Biochemist: Which surface of the target does this nanobody cover? The target is ribosome-binding factor A from Rhodovulum, possibly just one domain of it.

Its sequence is: MENIAKAIEEVVRDRFADVRIVRVDVEEGQDHDGDQVFFVRVVFDSEIKDLDAAKLSGITRHLRSRLFDLGDERFPYTRFISQADFEGEAA

The starting nanobody is: EVQLQESGGGLVQAGGSLRLSCAASGSNLSKELMGWYRQAPGKQREVVAVISSRGSTSYVDSVKGRFTISRDNAKNTVYLQMNSLKPEDTAVYYCNVIGEEGGPEIEWGKGTLVTVSS

Backbone model:
Amino acid sequence: MENIAKAIEEVVRDRFADVRIVRVDVEEGQDHDGDQVFFVRVVFDSEIKDLDAAKLSGITRHLRSRLFDLGDERFPYTRFISQADFEGEAA
Amino acid sequence: EVQLQESGGGLVQAGGSLRLSCAASGSNLSKELMGWYRQAPGKQREVVAVISSRGSTSYVDSVKGRFTISRDNAKNTVYLQMNSLKPEDTAVYYCNVIGEEGGPEIEWGKGTLVTVSS
Repeated sequence: MENIAKAIEEVVRDRFADVRIVRVDVEEGQDHDGDQVFFVRVVFDSEIKDLDAAKLSGITRHLRSRLFDLGDERFPYTRFISQADFEGEAA
Repeated sequence: EVQLQESGGGLVQAGGSLRLSCAASGSNLSKELMGWYRQAPGKQREVVAVISSRGSTSYVDSVKGRFTISRDNAKNTVYLQMNSLKPEDTAVYYCNVIGEEGGPEIEWGKGTLVTVSS
């Protein structure tokens, strides 16, 4: 799990190298249909305009490619949330 | 199950305008980062505009100044105002949650076709 979580974080940070990523949280779970998946939450310390909209296209494909290299076929559901919104949820 | 229904597409001449709507049902998406995507024939689906839960937006360079994404969280609906349309904007347009596109929990809608004639 830590090796997989680290690999997911590396893909995210590499693709968004021009944005300050505060944290990348990875949790195992099941989706609505009961399939085994990852829930990936990317917390960034910037406004959404700083996320390159074109780079958001394909993030799932890059993550799945890296997971395949590790022998994992679980789908990585990925959410992007600003640090301000993340801190508002902690209340 | 979350369902997405896109509408508002059509045939317009270059320089024209269209307003797209994306109604979501089955779950409240007001806290999600939402996006509009487009897929031209023979190309991969690509994001064109993104809007946060608080209304902050981001656009790809090819549509900046011409397209405006907005949302009405009370109606669970996202909009795309498209002005100064160009033939290269011709595509099927889709909405989805950023980061879940193509995933098993939120299936893509049927999309809405925008055709811009020269």

Structural biologist: It covers a strand running through target Tyr77, Thr78 and Arg79, and a neighbouring, largely helical patch that includes Ile48, Ala53 and Leu56. The structures and binding effects here are all computed, and none has been measured. Numbering is sequential along each chain and follows no antibody scheme.

Biochemist: What do S52R and S58T do in CDR2?

Structural biologist: The design comes out behind the start in the prediction. Binder Ser52 originally rests against target Ile48, and Ser58 hydrogen-bonds to the backbone of target Leu51. The variant has no reliable pose, so crowding by the long arginine is only a guess.

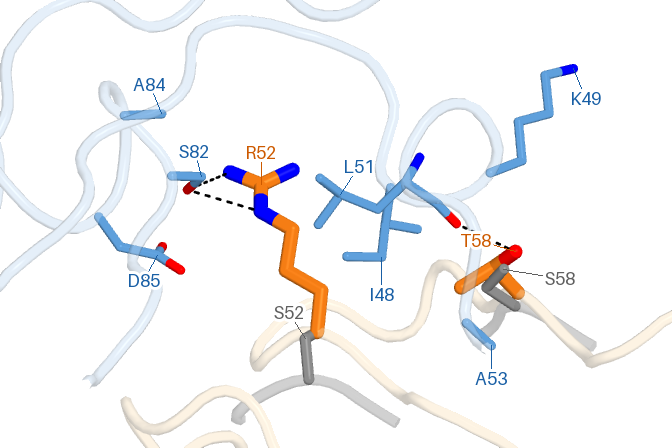
Binder S52R and S58T, with old side chains in gray, new ones in orange and target residues, including Ile48 and Leu51, in blue. Each close-up shows one of several predicted models, with close polar atoms joined by dashes; the description keeps to bonds found in a majority of the models.

Biochemist: And E101I, in CDR3?

Structural biologist: Predicted binding is reduced. Binder Glu101 only grazes the target around Leu56 and Thr60, and the isoleucine version cannot be placed with confidence. The contacts don't explain this loss.

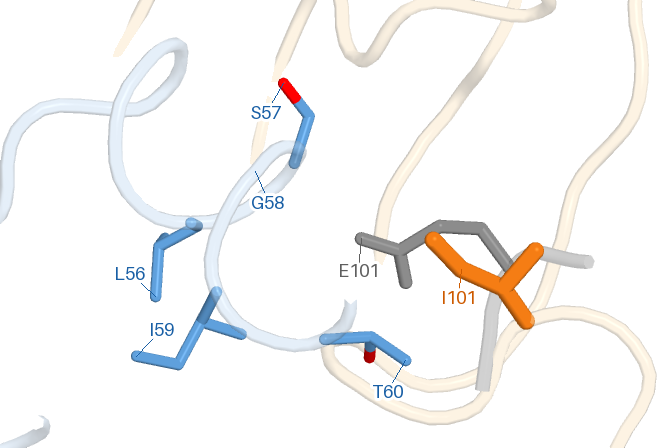
Binder E101I beside target Leu56, Ile59 and Thr60.

Biochemist: What about I98F with G103P in the same loop?

Structural biologist: The pair is predicted to be deleterious. Binder Ile98 makes a hydrophobic contact with target Leu56, while Gly103 skims target Phe75 and Tyr77. No dependable pose emerges afterwards. The ring may be too bulky, or proline may restrict the loop.

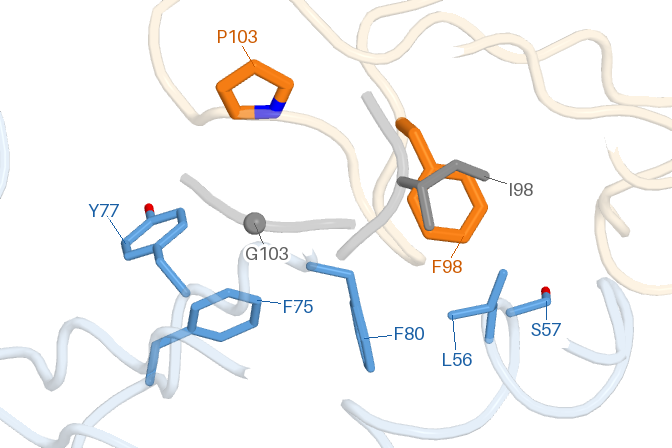
Binder I98F and G103P with target Leu56, Phe75, Tyr77 and Phe80.

Biochemist: How does G99L fare alone?

Structural biologist: It comes out far behind in the prediction. Binder Gly99 forms a backbone-to-backbone hydrogen bond with target Thr78, and with leucine the binding mode becomes uncertain. Glycine has no side chain, which probably lets the two backbones approach so closely.

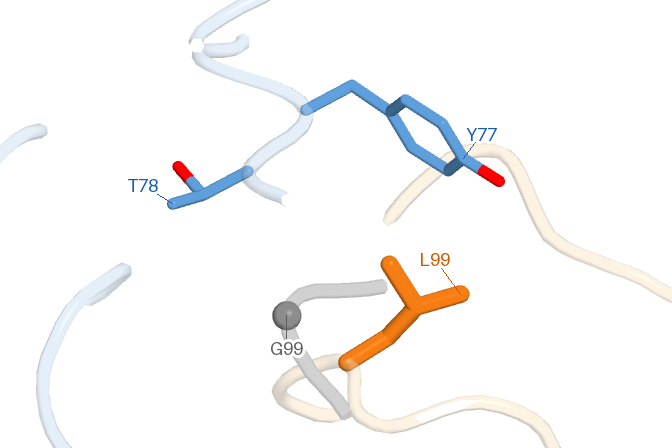
Binder G99L next to target Tyr77 and Thr78.

Biochemist: And its neighbour, E100F?

Structural biologist: Predicted binding is improved, and this design replaces the start as the running best. Binder Glu100 lies against target Tyr77 and forms a salt bridge with Arg79. Phenylalanine gives up the charge pairing but touches both, suggesting that a flat ring suits this surface better. Elsewhere, binder Val50 meets target Ala53 and the backbone of binder Glu101 bonds to target Thr60, while binder Pro104 eases off target Tyr77.

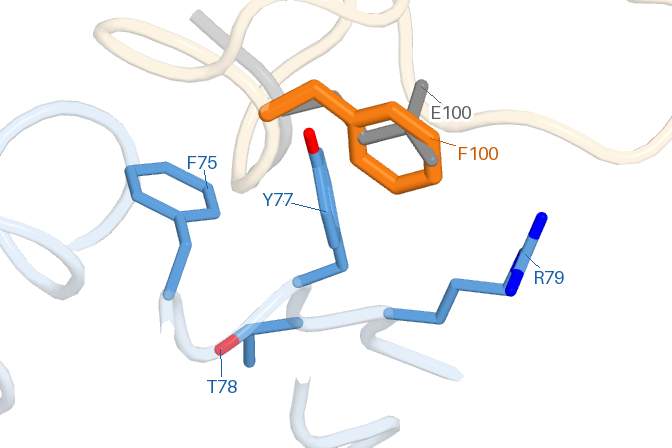
Binder E100F with target Phe75, Tyr77, Thr78 and Arg79.

Biochemist: What happens on adding E32Y in CDR1 and I98V in CDR3?

Structural biologist: That design comes out ahead in the prediction, and both mutations carry forward. Binder Tyr32 rests on target Arg79 in place of the glutamate's salt bridge; aromatic rings often sit well against arginine. Binder Val98 keeps target Leu56 and Ser57 but loses Phe80, which isoleucine reaches in the previous running best. The backbone of binder Lys31 gains a hydrogen bond to target Arg79, and binder Phe100 shifts from that arginine to Thr78. Neither mutation can take the credit alone.

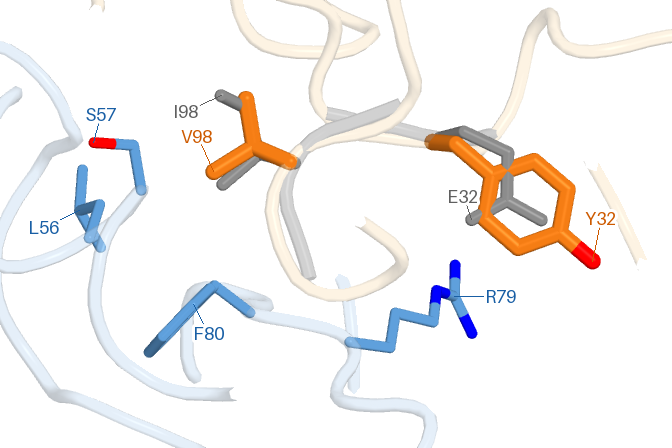
Binder E32Y and I98V with target Leu56, Ser57, Arg79 and Phe80.

Biochemist: How about L33F in CDR1 with S56E in CDR2?

Structural biologist: Together they are predicted to be beneficial, giving a new running best. Binder Leu33 touches target Ile48, Leu56 and Phe80; phenylalanine trades Leu56 for Phe44, plausibly forming an aromatic cluster. Binder Ser56 bonds to the backbone of target Lys49, whereas glutamate leans on target Ile48, near the like charge of Glu47. Binder Val98 regains target Phe80, and binder Lys31 settles against target Arg79 although both are positive.

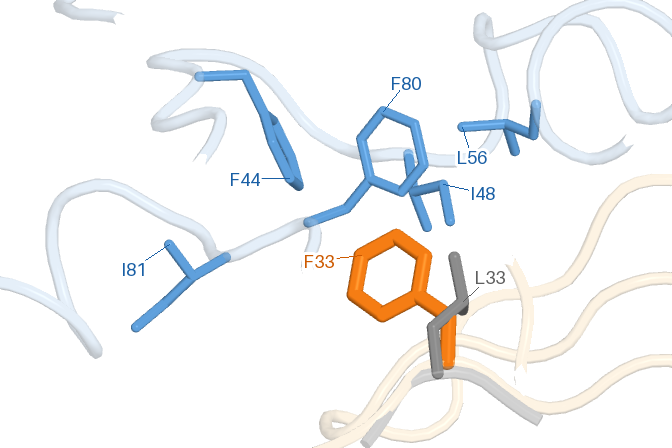
Binder L33F among target Phe44, Ile48, Leu56 and Phe80.

Biochemist: What do G99D and G102L do in CDR3?

Structural biologist: Predicted binding is greatly reduced. Binder Gly99 supplies the backbone bond to target Thr78, while Gly102 only brushes target Arg64 and Phe75. The new pose is uncertain. Given G99L, I suspect the side chain at 99, though Leu102 could contribute.

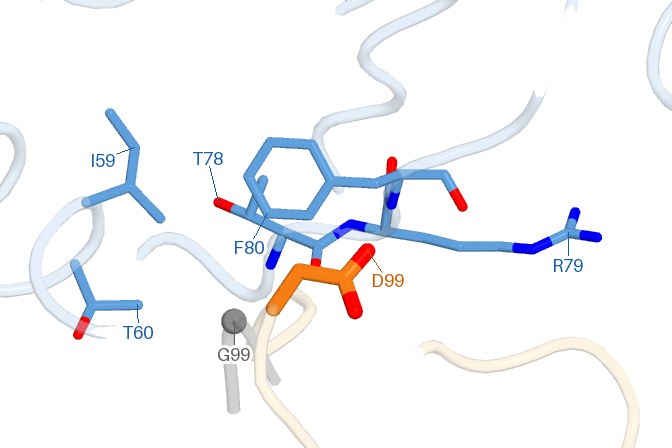
Binder G99D, laid onto the earlier design's pose, with target Ile59, Thr60 and Thr78.

Biochemist: And a larger ring, F100W?

Structural biologist: It is predicted to be about neutral, so the running best keeps phenylalanine. Both rings lie against target Tyr77. Tryptophan exchanges packing against target Thr78 for a hydrogen bond to its backbone, apparently an even trade.

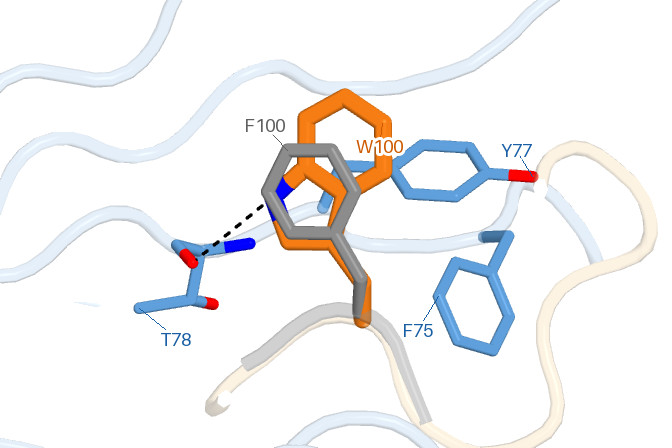
Binder F100W beside target Phe75, Tyr77 and Thr78.

Biochemist: What about E101Y and P104F, further along CDR3?

Structural biologist: The design falls far behind in the prediction. Binder Glu101 contacts target Ser57 and bonds through its backbone to Thr60; binder Pro104 sits lightly by target Asp31, His32 and Tyr77. The variant has no trustworthy pose. Two added rings may not fit, and E101I also hints that the glutamate is worth keeping.

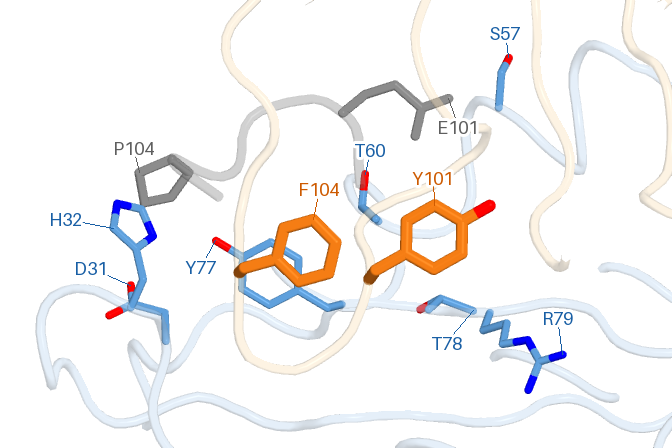
Binder E101Y and P104F, laid onto the earlier design's pose, with target His32, Ser57, Thr60 and Tyr77.

Biochemist: How does T57E in CDR2 combine with G99L?

Structural biologist: The combination is predicted to be strongly deleterious. Binder Thr57 hardly reaches target Ile48 and Lys49, whereas Gly99 pairs with the backbone of target Thr78. The new contacts can't be assigned, but leucine alone causes a large predicted loss, so this says little about T57E.

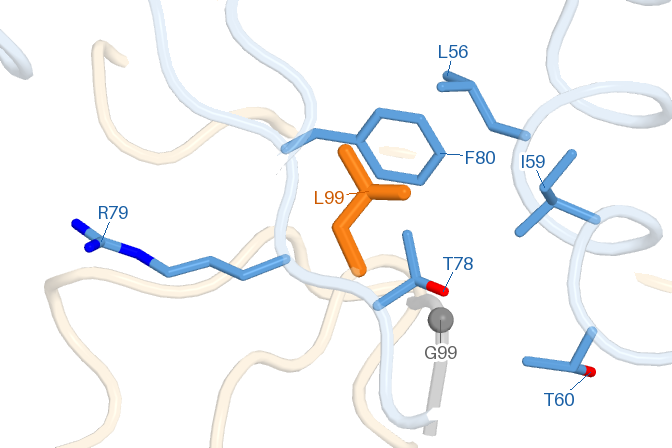
Binder G99L, laid onto the earlier design's pose, with target Leu56, Ile59, Thr78 and Phe80.

Biochemist: And V50F with S52L, both in CDR2?

Structural biologist: Predicted binding is sharply reduced. Binder Val50 fits against target Ala53 and Leu56, and Ser52 against target Ile48. With both enlarged, no convincing pose is found. Space may be tight here, which would also fit the design containing S52R, though neither position is tested alone.

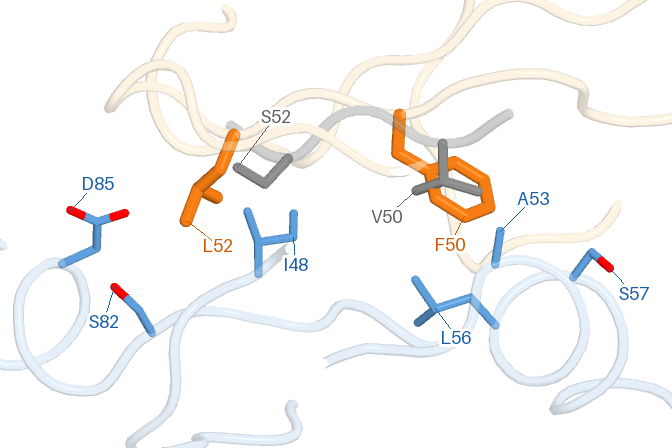
Binder V50F and S52L with target Ile48, Ala53 and Leu56.

Biochemist: What does the reversion F33L show?

Structural biologist: It comes out behind the running best in the prediction. Leucine keeps target Ile48 and Phe80 and recovers Leu56, but loses Phe44. This isolates binder position 33 and supports the idea that reaching both target rings is useful.

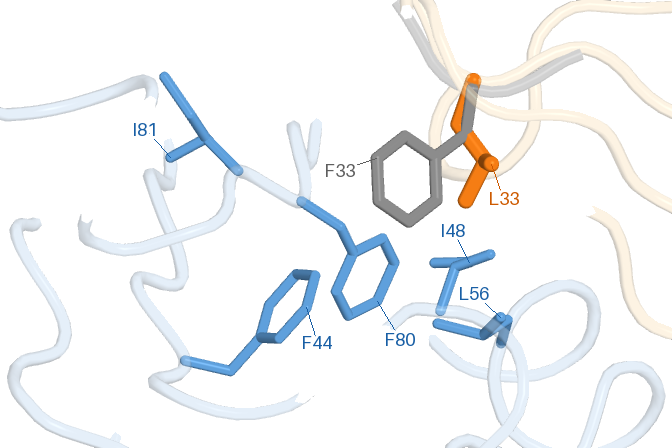
Binder F33L among target Phe44, Ile48, Leu56 and Phe80.

Biochemist: And F33L together with F100L?

Structural biologist: That pair lands far behind in the prediction. Binder Leu33 again misses target Phe44, and Leu100 keeps target Tyr77 but loses Thr78. Packing also disappears between binder Lys31 and target Arg79, and between binder Glu101 and target Ser57. Since the loss exceeds that of F33L alone, the ring at 100 seems to offer more than hydrophobicity, perhaps its broad face.

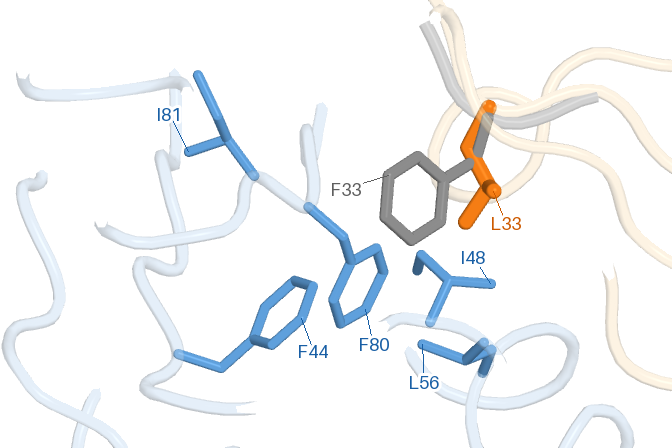
Binder F33L with target Phe44, Ile48, Phe80 and Ile81.

Biochemist: What about S58L in CDR2 and P104L in CDR3?

Structural biologist: Predicted binding is improved, and both join the running best. Binder Ser58 bonds to the backbone of target Leu51; leucine instead spreads across Ile48, Leu51, Asp52 and Ala53, a mostly nonpolar patch. Binder Leu104 makes a backbone hydrogen bond to target Tyr77, which proline only grazes, perhaps because the backbone is freer or now has an amide hydrogen. Binder Phe33 loses target Ile48, and framework Val47 loses target Ala54. Either mutation, or both, could supply the gain.

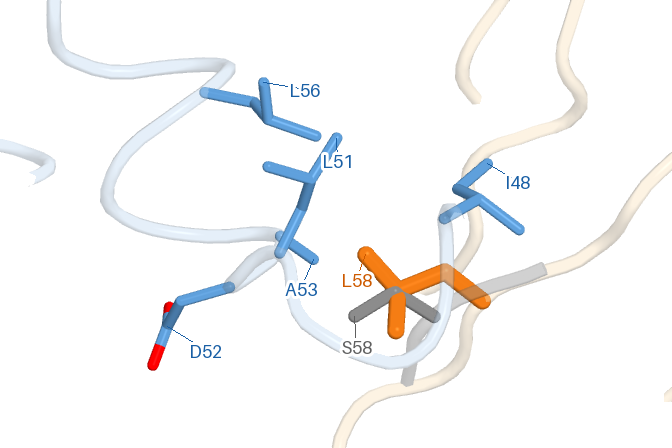
Binder S58L with target Ile48, Leu51, Asp52 and Ala53.

Biochemist: How do G99L and F100Q fare on that background?

Structural biologist: They are predicted to be highly deleterious. They replace both the glycine bonded to target Thr78 and the ring covering Tyr77 and Thr78, and the complex is no longer modelled reliably. That fits the other Gly99 replacements, leaving glutamine's share unknown.

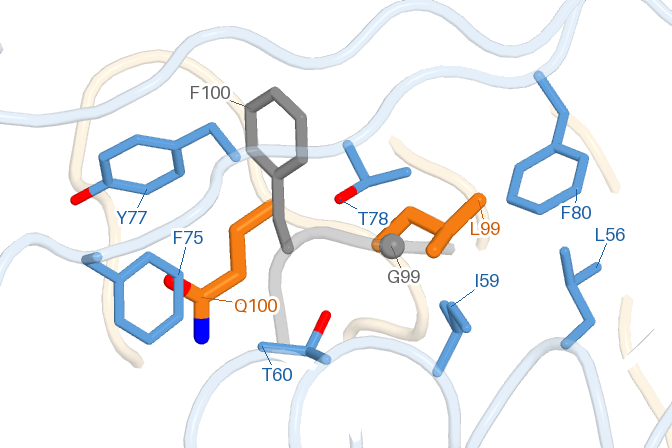
Binder G99L and F100Q with target Phe75, Tyr77, Thr78 and Phe80.

Biochemist: And G103F with L104A, also in CDR3?

Structural biologist: Predicted binding is much reduced. Binder Phe103 settles on target Thr60 and Phe75, where glycine makes little contact, but Ala104 lacks the backbone bond to target Tyr77. Binder Gly99 switches its bond from target Thr78 to Thr60, and binder Lys31 and Glu101 lose their backbone bonds to the target. Binder Phe33 and Glu105 do gain packing on target Ile48 and His32, respectively. My inference is that extra packing cannot repay the disturbed backbone bonding.

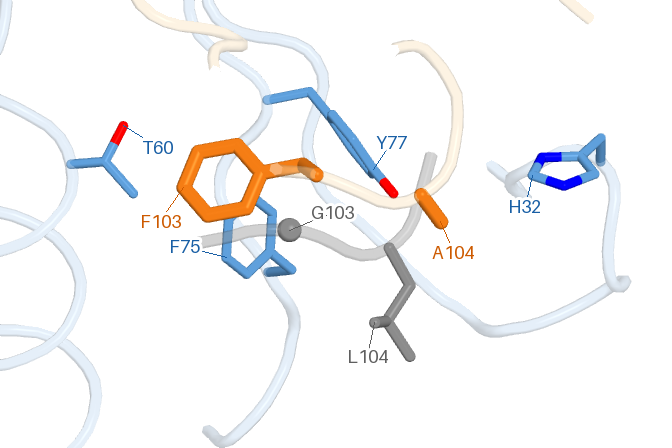
Binder G103F and L104A with target His32, Thr60, Phe75 and Tyr77.

Biochemist: What about E56P in CDR2 with F100W?

Structural biologist: In the prediction, this design comes out far behind. Binder Glu56 rests on target Ile48 and Phe100 on target Tyr77 and Thr78; neither replacement can be positioned confidently. Tryptophan is about neutral in an earlier background, so suspicion falls on proline constraining CDR2.

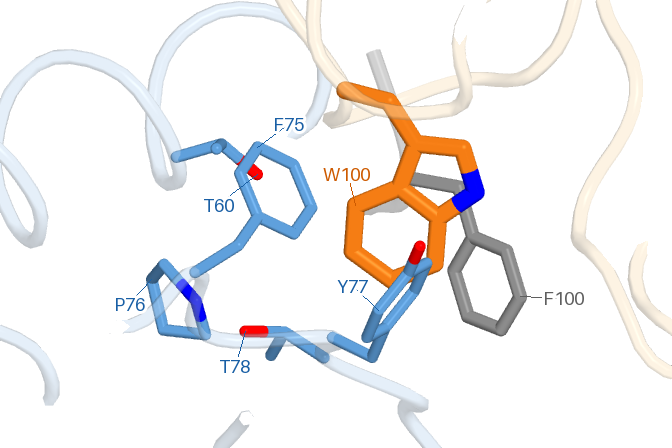
Binder F100W with target Phe75, Pro76, Tyr77 and Thr78.

Biochemist: Which design is best overall?

Structural biologist: The one carrying E32Y, L33F, S56E, S58L, I98V, E100F and P104L. It comes out far ahead of the start in the prediction, with a confidently modelled interface.

Its sequence is: EVQLQESGGGLVQAGGSLRLSCAASGSNLSKYFMGWYRQAPGKQREVVAVISSRGETLYVDSVKGRFTISRDNAKNTVYLQMNSLKPEDTAVYYCNVVGFEGGLEIEWGKGTLVTVSS

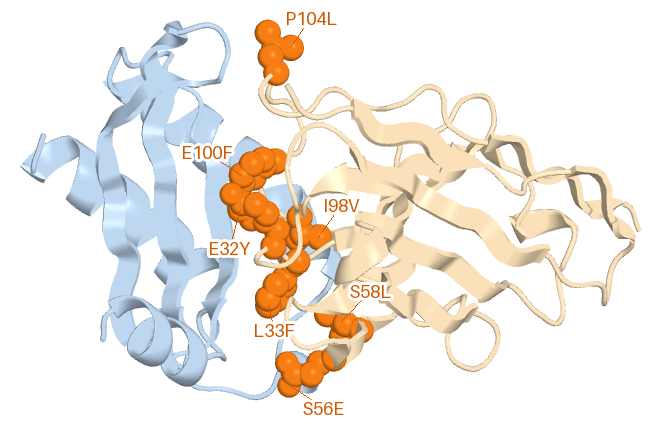
The whole final complex, with the target in pale blue, the binder in pale orange and side chains that differ from the start as orange spheres.

Biochemist: So what does this target want from a binder?

Structural biologist: The predictions favor a CDR3 that hydrogen-bonds through its backbone to target Tyr77, Thr78 and Thr60, with glycine at 99, an aromatic ring at 100 and glutamate retained at 101. They also favor binder Phe33 against target Phe44 and Phe80.

With evidence only from paired mutations, they support binder Tyr32 on target Arg79, Glu56 and Leu58 around target Ile48, Val98 on target Leu56, and Leu104 beside target Tyr77. Binder Arg54 keeps its salt bridge to target Asp85, and Glu105 its bonds to target His32 and Tyr77, though neither is varied.

Above all, the predictions argue against a side chain at binder position 99. Less directly, they discourage extra bulk at 50 and 52, proline at 56, and rings at 98, 103 or 104. Larger hydrophobic residues seem to help where they reach a suitable patch and leave the CDR3 backbone bonds intact.